The binder covered a patch of the CinA C-terminal domain-containing protein from Paenalcaligenes hominis made up of an exposed strand edge and the helices and loops on either side of it.

Target sequence: MSTQAQPLINRLFELKLTITTVESCTAGLVASLLSEHPKAGSLLESGLVTYTPESKMDLLGIHPGIFEKYNLTSEKVAHEMAVGAAKLTRATTVIATTGVLDDTAEPEIPAGTVCFAWLYKMGETKPKLFTRTHVFDGSEQDRCQQAALYALTLAAELYEQHVHSKDAKHS

Starting binder, a 65-residue miniprotein: EKFVLVDIIRDEENGKFVVIVSSEKELERAKEIYEKSSEEGKKFVVEEIKVPKSELREFVKKVFS

A model of the two together, with the target as the first chain:
Amino acid sequence: MSTQAQPLINRLFELKLTITTVESCTAGLVASLLSEHPKAGSLLESGLVTYTPESKMDLLGIHPGIFEKYNLTSEKVAHEMAVGAAKLTRATTVIATTGVLDDTAEPEIPAGTVCFAWLYKMGETKPKLFTRTHVFDGSEQDRCQQAALYALTLAAELYEQHVHSKDAKHS
Amino acid sequence: EKFVLVDIIRDEENGKFVVIVSSEKELERAKEIYEKSSEEGKKFVVEEIKVPKSELREFVKKVFS
């Protein structure tokens, strides 16, 4: 586990990100991997785990109407989790996960579906926020591991491609 | 008045690793993940605190500050 994650965590540290996670299905695994960095005190700011709609409403301030309209496994819920967690932390970056890791399937939501959000605070502008959906294969444990690595991989990639880009210079 | 059980998992060595969970089943799963991920053993402390629902967000902000 940590061997696969170490290059990703080093990359995030080199980008000078500080990270808060707000996790549902991954149950703190993203935060746990970040805490393995030798300088974890400067990379991982905090971790939150919220499973139930009630805990998401109470802790993250997500409006109840969201859960009346959207499944817990949706990019909208991941988006709202990231926005809510951003209000609780000084971290520059929030990573949110929500999904179904066991073999339970719903109409239009295959087993192994995880929705992600990445929120990057910008000093001079509104935060940038991205969402993705991915369906993972394997056991529940395999899916959890894959989801955590996916979250860390895209956290670096999205930042480099869309947040820390040099697109302000157009020559 | 309603209360929420908040479980805080602290990594004694790093000091900043705090995970807040909302149920005993969620706590057990989170602890399992931490135990499997820790290379240096299981050096964390769990604190359980009963927090009024209306004060939950301010409580969490204090924990993260």

The binder's second strand paired with the target's strand at Gly47 and Val49. Its first helix lay over the target's Ala27, Leu29 and Ser32, and its second over Asp58, Leu59 and Leu88. Every structure and outcome here was computed by a model, not measured in an assay. Each step edited the current lead, the best design up to that point, and was compared with it.

The first step, R57F in the binder's second helix, was predicted to bind far worse. Arg57 had hydrogen-bonded to the backbone of the target's Met57 and Asp58 while lying against Leu59 and Leu88. Phenylalanine cannot form those bonds, a likely reason for the loss, though the variant could not be placed reliably on the target.

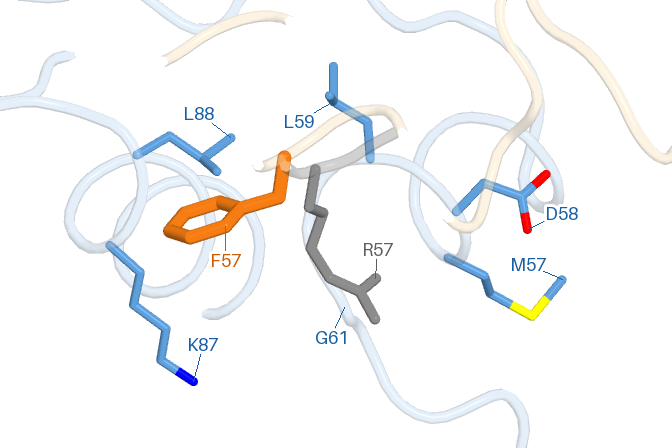
R57F laid onto the earlier design's pose near the target's Met57, Asp58, Leu59 and Leu88, with the old side chain gray, the new one orange and target residues blue. Here and below, any dashes link polar atoms that lie close in one sampled model; the text follows the consensus of the predictions, so the two can differ.

With R29F and F64P on the binder, predicted binding went down. In the first helix, Arg29 traded its salt bridge to the target's Glu140 for a phenylalanine contact with Ala27. At the end of the second helix, proline kept no lasting hold where Phe64 had covered the target's Ser46, Leu48 and Leu88. Either edit could have been responsible.

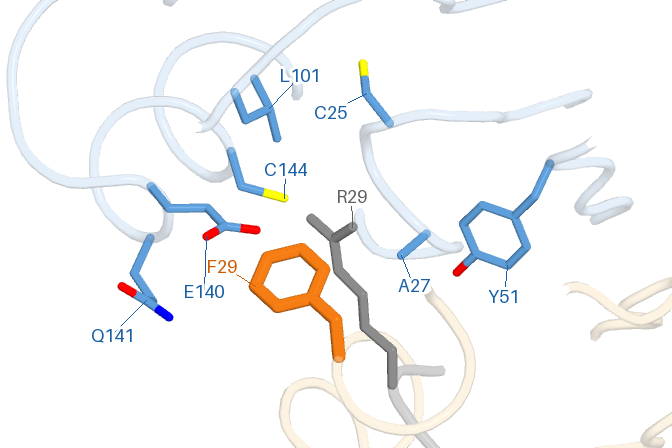
R29F beside the target's Ala27 and Glu140.

Grafting V18S and F64W onto the current lead loosened its modelled grip. Ser18 kept the strand's backbone bond to the target's Gly47, and Trp64 added Thr20 and Thr89 to the target residues that phenylalanine had touched. These contacts do not explain the decline, though serine's weaker preference for strands may have contributed.

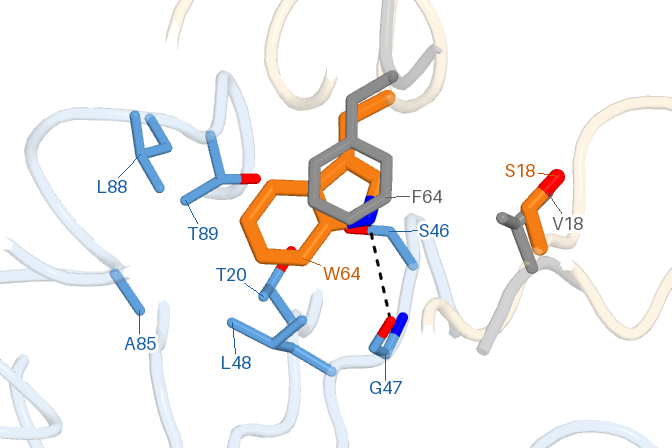
V18S and F64W near the target's Ser46, Gly47, Leu48 and Leu88.

The predicted grip of the V19G variant loosened sharply. Val19, in the binder's pairing strand, had rested on the target's Val49, and with glycine the model found no dependable binding position. Removing the side chain probably both emptied that contact and made the strand too flexible.

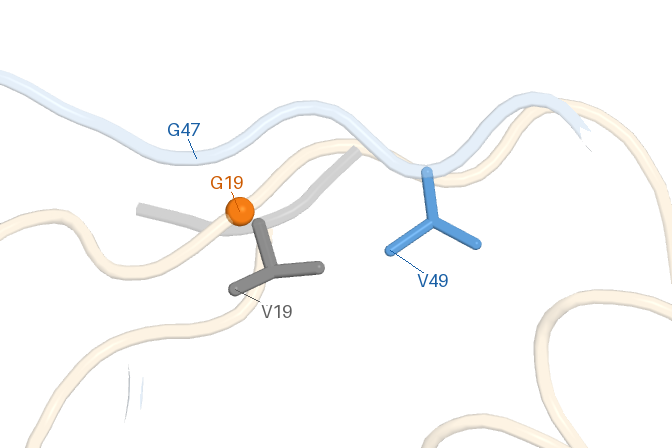
V19G by the target's Gly47 and Val49.

Against the current lead, I33N was predicted to be stronger. Ile33, in the first helix, had made nonpolar contact with the target's Ala27 and Leu29. Asparagine still touched Leu29 and also hydrogen-bonded to the backbone of Thr26 and Ala27, suggesting that this loop suited a short polar partner. The binder's Arg29 lost its salt bridge to Glu140, but I33N was carried forward.

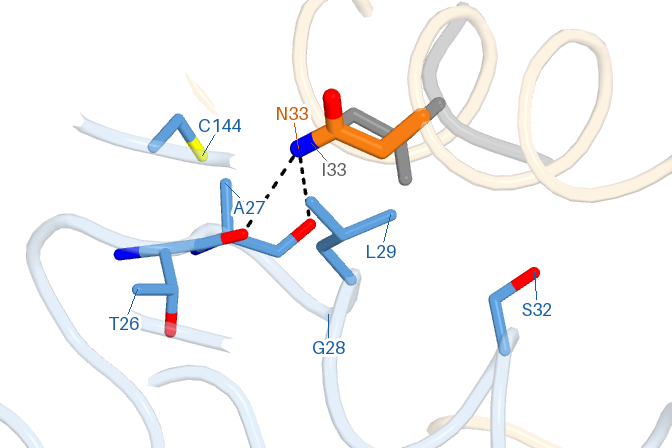
I33N beside the target's Thr26, Ala27 and Leu29.

The next step, K42E, gave a variant expected to bind worse. In the current lead, Lys42 reached from a binder loop to hydrogen-bond with the target's Ser35 and the backbone of Ser32, and formed a salt bridge with Glu36. Glutamate held none of these, plausibly because its charge was repelled by Glu36.

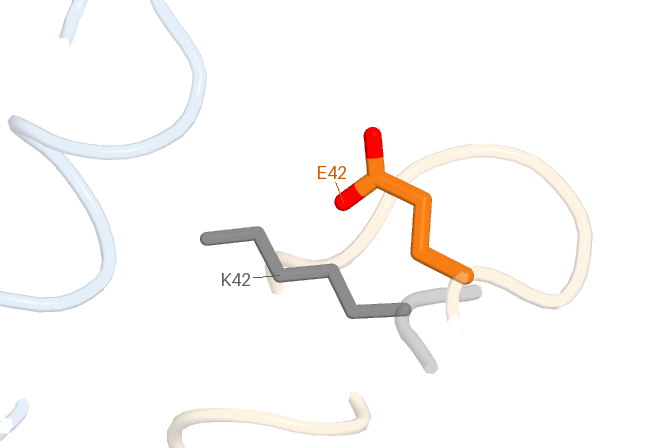
K42E with the old binder laid onto the new pose and no target residue close enough to draw.

With S38K and K42L together, computed binding fell. Ser38, in the same loop, had used its backbone to bond to the target's Glu36, whereas Lys38 only grazed Ser35 and Glu36. Leu42 made no stable contact. The edits were not separated, but both replacements of Lys42 gave up its polar network, which hinted that the network mattered.

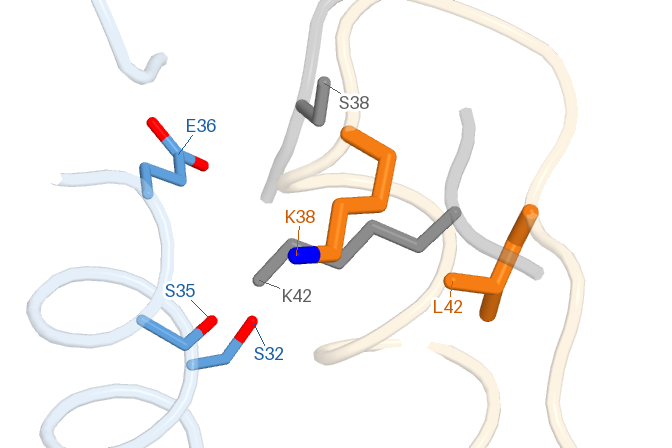
S38K and K42L near the target's Ser32, Ser35 and Glu36.

Adding V19Y left the modelled grip about the same. The strand residue Val19 had by then been making backbone bonds to the target's Gly47 and Val49. Tyrosine instead lay across Gly28, Ala31, Gly47 and Val49 and hydrogen-bonded to Ser32. The strand's backbone bonds rearranged, which may have offset the added contact.

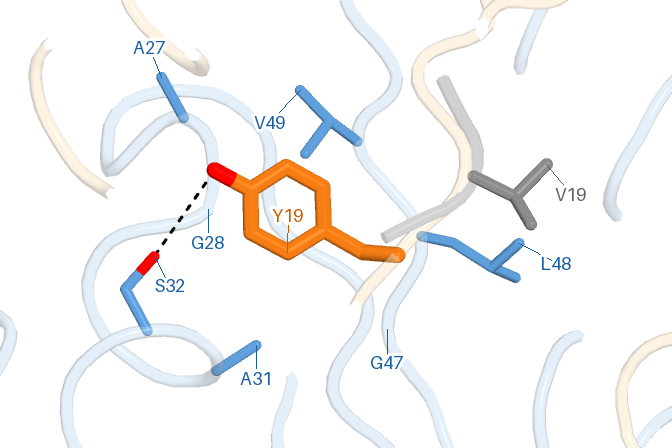
V19Y among the target's Gly28, Ala31, Ser32, Gly47 and Val49.

The predicted grip of the E26S variant neither tightened nor loosened. Serine touched the target's Tyr51 from the first helix just as glutamate had, so the negative charge seemed to contribute little.

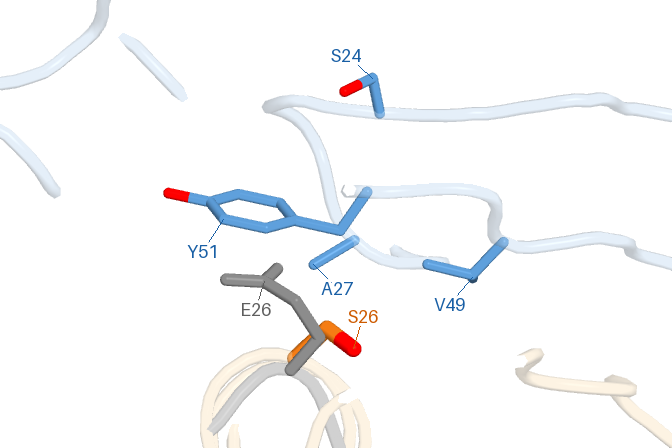
E26S next to the target's Tyr51.

Compared with the current lead, E26D with K61N was predicted to be far weaker. Asp26 still met the target's Tyr51, but in the second helix Asn61 scarcely reached Leu88, on which Lys61 had leaned. The binder's Phe64 also lost Leu88, and Arg57 lost its bonds to the backbone of Met57 and Asp58. That pattern pointed to a loosened second helix, though neither edit was tried alone.

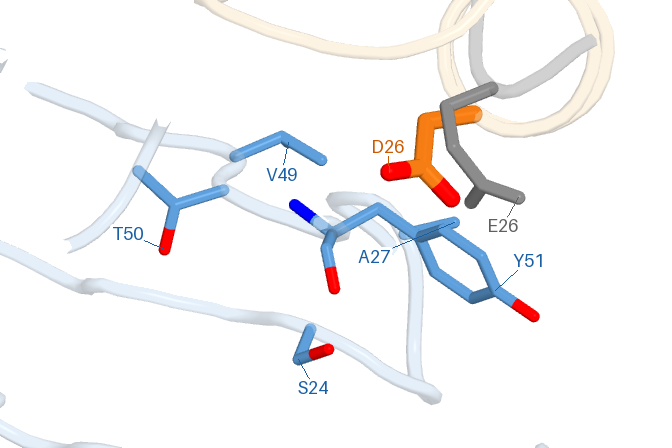
E26D near the target's Val49 and Tyr51.

The V19F variant was expected to bind about as well as the current lead. Phenylalanine covered the target's Gly28, Ala31 and Gly47, while valine's backbone bonds gave way to bonds from neighbouring strand residues. As with tyrosine, a ring fitted here without a net benefit.

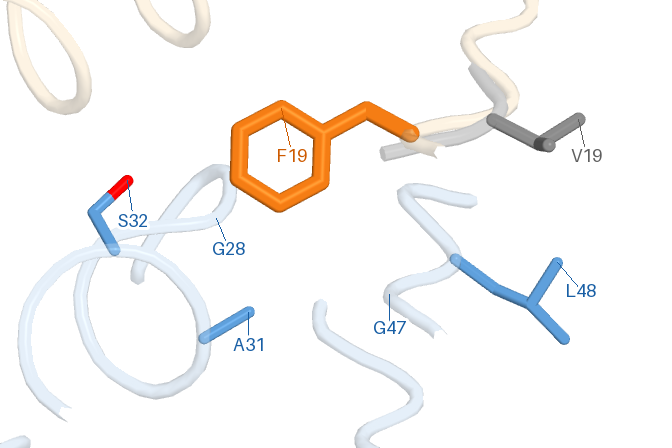
V19F against the target's Gly28, Ala31 and Gly47.

With Y34L in the first helix, predicted binding dropped steeply. Leucine touched the target's Ser32 as tyrosine had, so the local contact did not explain the loss. The binder's Phe17 and Val19 lost their backbone bonds to the target strand, although Val18 gained one. The ring may have helped hold the binder's helix and strand in position.

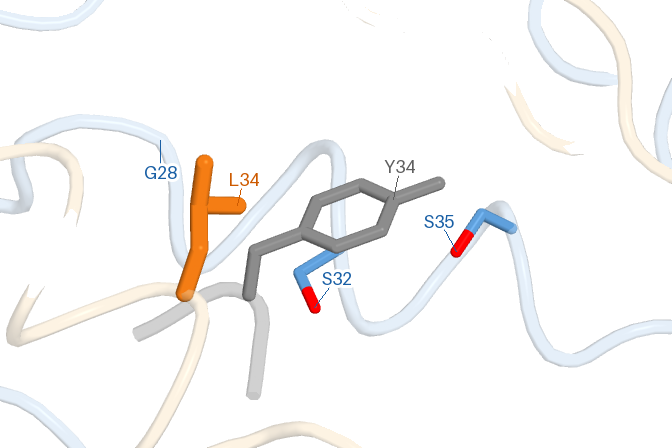
Y34L beside the target's Gly28, Ser32 and Ser35.

Grafting E26M onto the current lead improved its computed grip. Where glutamate had met only the target's Tyr51, methionine also reached Ala27 and Val49. A long, flexible, nonpolar side chain probably filled this greasy patch in a way that serine and the acidic residues could not. E26M joined I33N in the current lead.

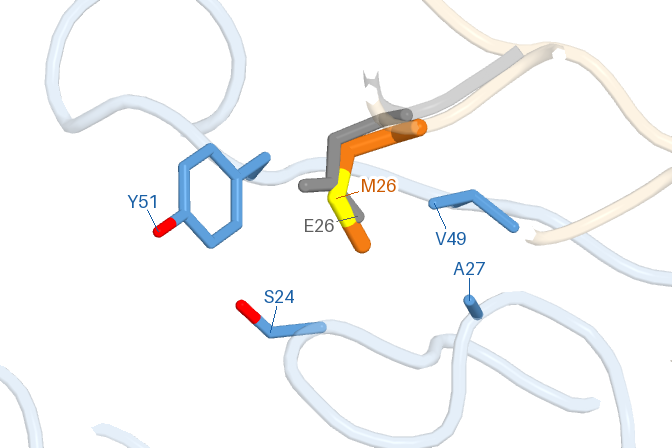
E26M among the target's Ala27, Val49 and Tyr51.

The modelled grip of the V21I variant stayed about level. Val21, in the pairing strand, had sat against the target's Val49. Isoleucine made a backbone bond to that residue and touched Ser55 and Leu59, so the extra carbon was accommodated without apparent gain.

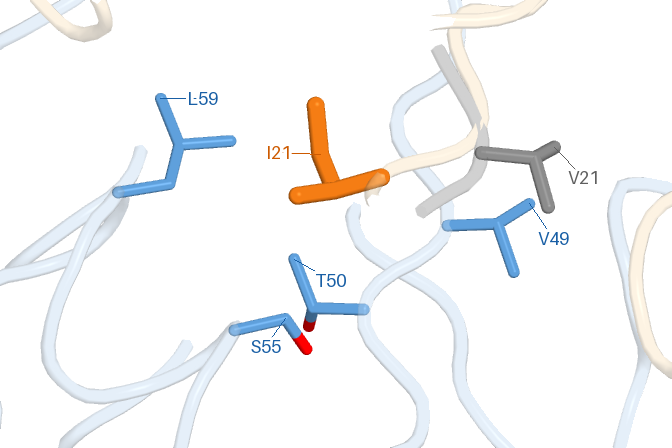
V21I near the target's Val49, Ser55 and Leu59.

Set against the current lead, K53Y was predicted to be much weaker. Lys53, in the second helix, had formed a salt bridge with the target's Asp58. Tyrosine still touched and hydrogen-bonded to Asp58, which suggested that the positive charge was what this acidic spot needed.

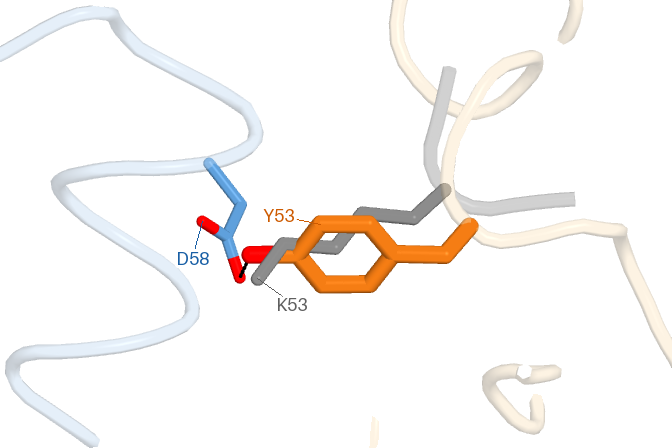
K53Y facing the target's Asp58.

The N33K step gave a variant expected to bind far worse. Lysine touched the target's Ala27 but lost asparagine's bonds to the Thr26 and Ala27 backbone and its contact with Leu29. The whole binder shifted, and its Ser37 no longer rested on Ser32. A long, charged side chain apparently fitted poorly where a compact amide had served.

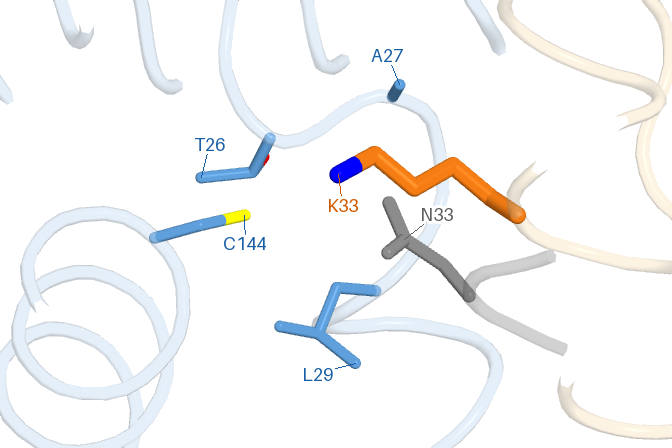
N33K by the target's Thr26, Ala27 and Leu29.

With A30V in the first helix, predicted binding was essentially flat. Alanine had only brushed the target's Ala27, and valine settled against both Ala27 and Val49. Valine's poorer fit to helices may have cancelled the added contact.

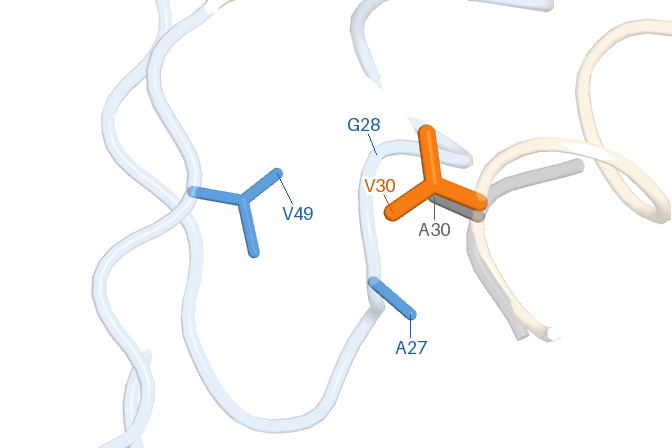
A30V next to the target's Ala27 and Val49.

Grafting F17P and V19I onto the current lead greatly improved its predicted grip. In the loop before the pairing strand, Pro17 gave up phenylalanine's contact with the target's Leu44. Ile19 lay against Gly28, Ala31 and Gly47, where valine had touched Val49. Farther along, the binder's Ser22 gained backbone pairing with Val49, and Ser23 met Tyr51. Proline may have stiffened the entry to the strand while isoleucine, a good strand former, seated it without a ring's bulk. Neither edit could be credited alone, and both were carried forward.

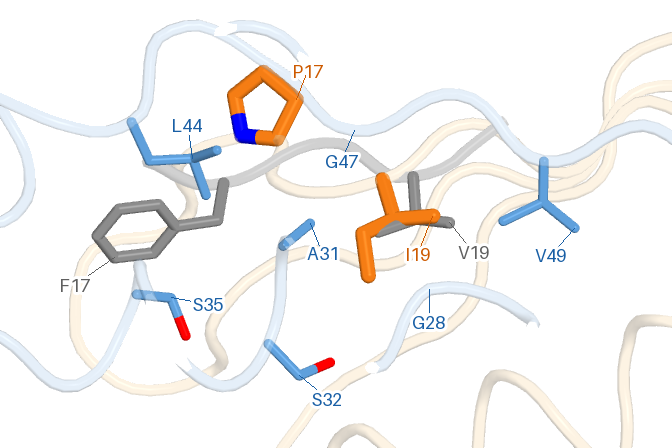
F17P and V19I near the target's Gly28, Ala31, Leu44, Gly47 and Val49.

The computed grip of the L56I variant hardly changed. From the second helix, isoleucine touched the target's Asp58 and Leu59 as leucine had, although the binder's Val60 lost contact with Leu59. Either nonpolar shape seemed acceptable.

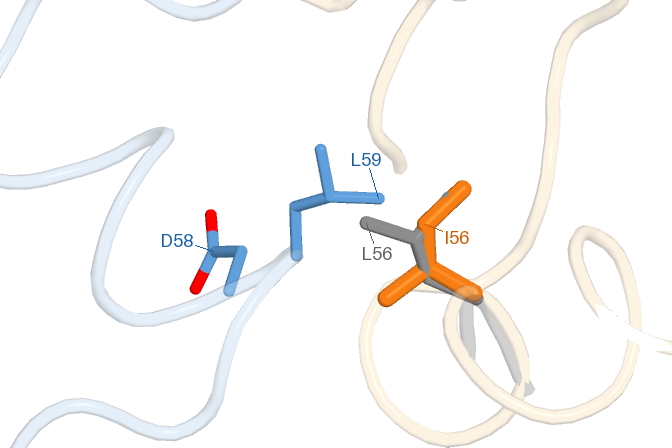
L56I against the target's Asp58 and Leu59.

The best design overall carried F17P, V19I, E26M and I33N. It had a confidently modelled interface and was predicted to bind far better than the starting binder.

Final sequence: EKFVLVDIIRDEENGKPVIIVSSEKMLERAKENYEKSSEEGKKFVVEEIKVPKSELREFVKKVFS

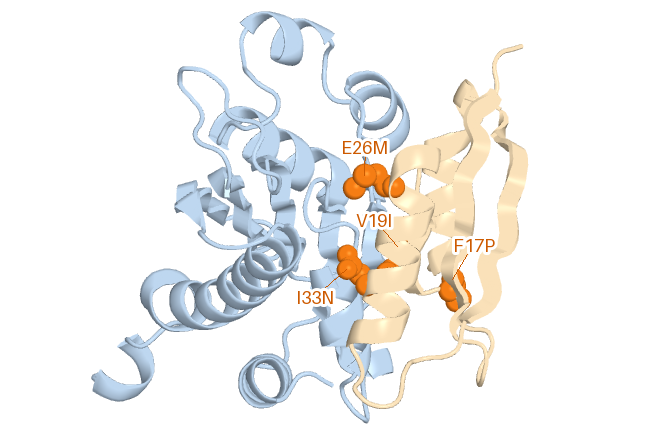
The final complex, with the target pale blue, the binder pale orange and the side chains that differ from the start as orange spheres.

For this target, the predictions favor a binder strand, here positions 18 to 22, that pairs with the backbone of Gly47 and Val49. Binder position 19 did best as isoleucine alongside Pro17, and it tolerated aromatic rings but not glycine. In the first helix, the models favor methionine at 26 to cover the target's Ala27, Val49 and Tyr51, asparagine at 33 to bond to the Thr26 and Ala27 backbone, and tyrosine kept at 34.

The predictions also favor positive side chains around that core: the binder's Lys42 at the target's Glu36, Lys53 at Asp58, and Arg57 at the Met57 and Asp58 backbone. Keeping Lys61 and Phe64 looks prudent, though they were changed only in paired edits. The models argue against aromatic replacements at 53 or 57, glutamate at 42, lysine at 33 and leucine at 34. Extra contact alone, as with the larger side chains at 21 and 30, brought no predicted gain.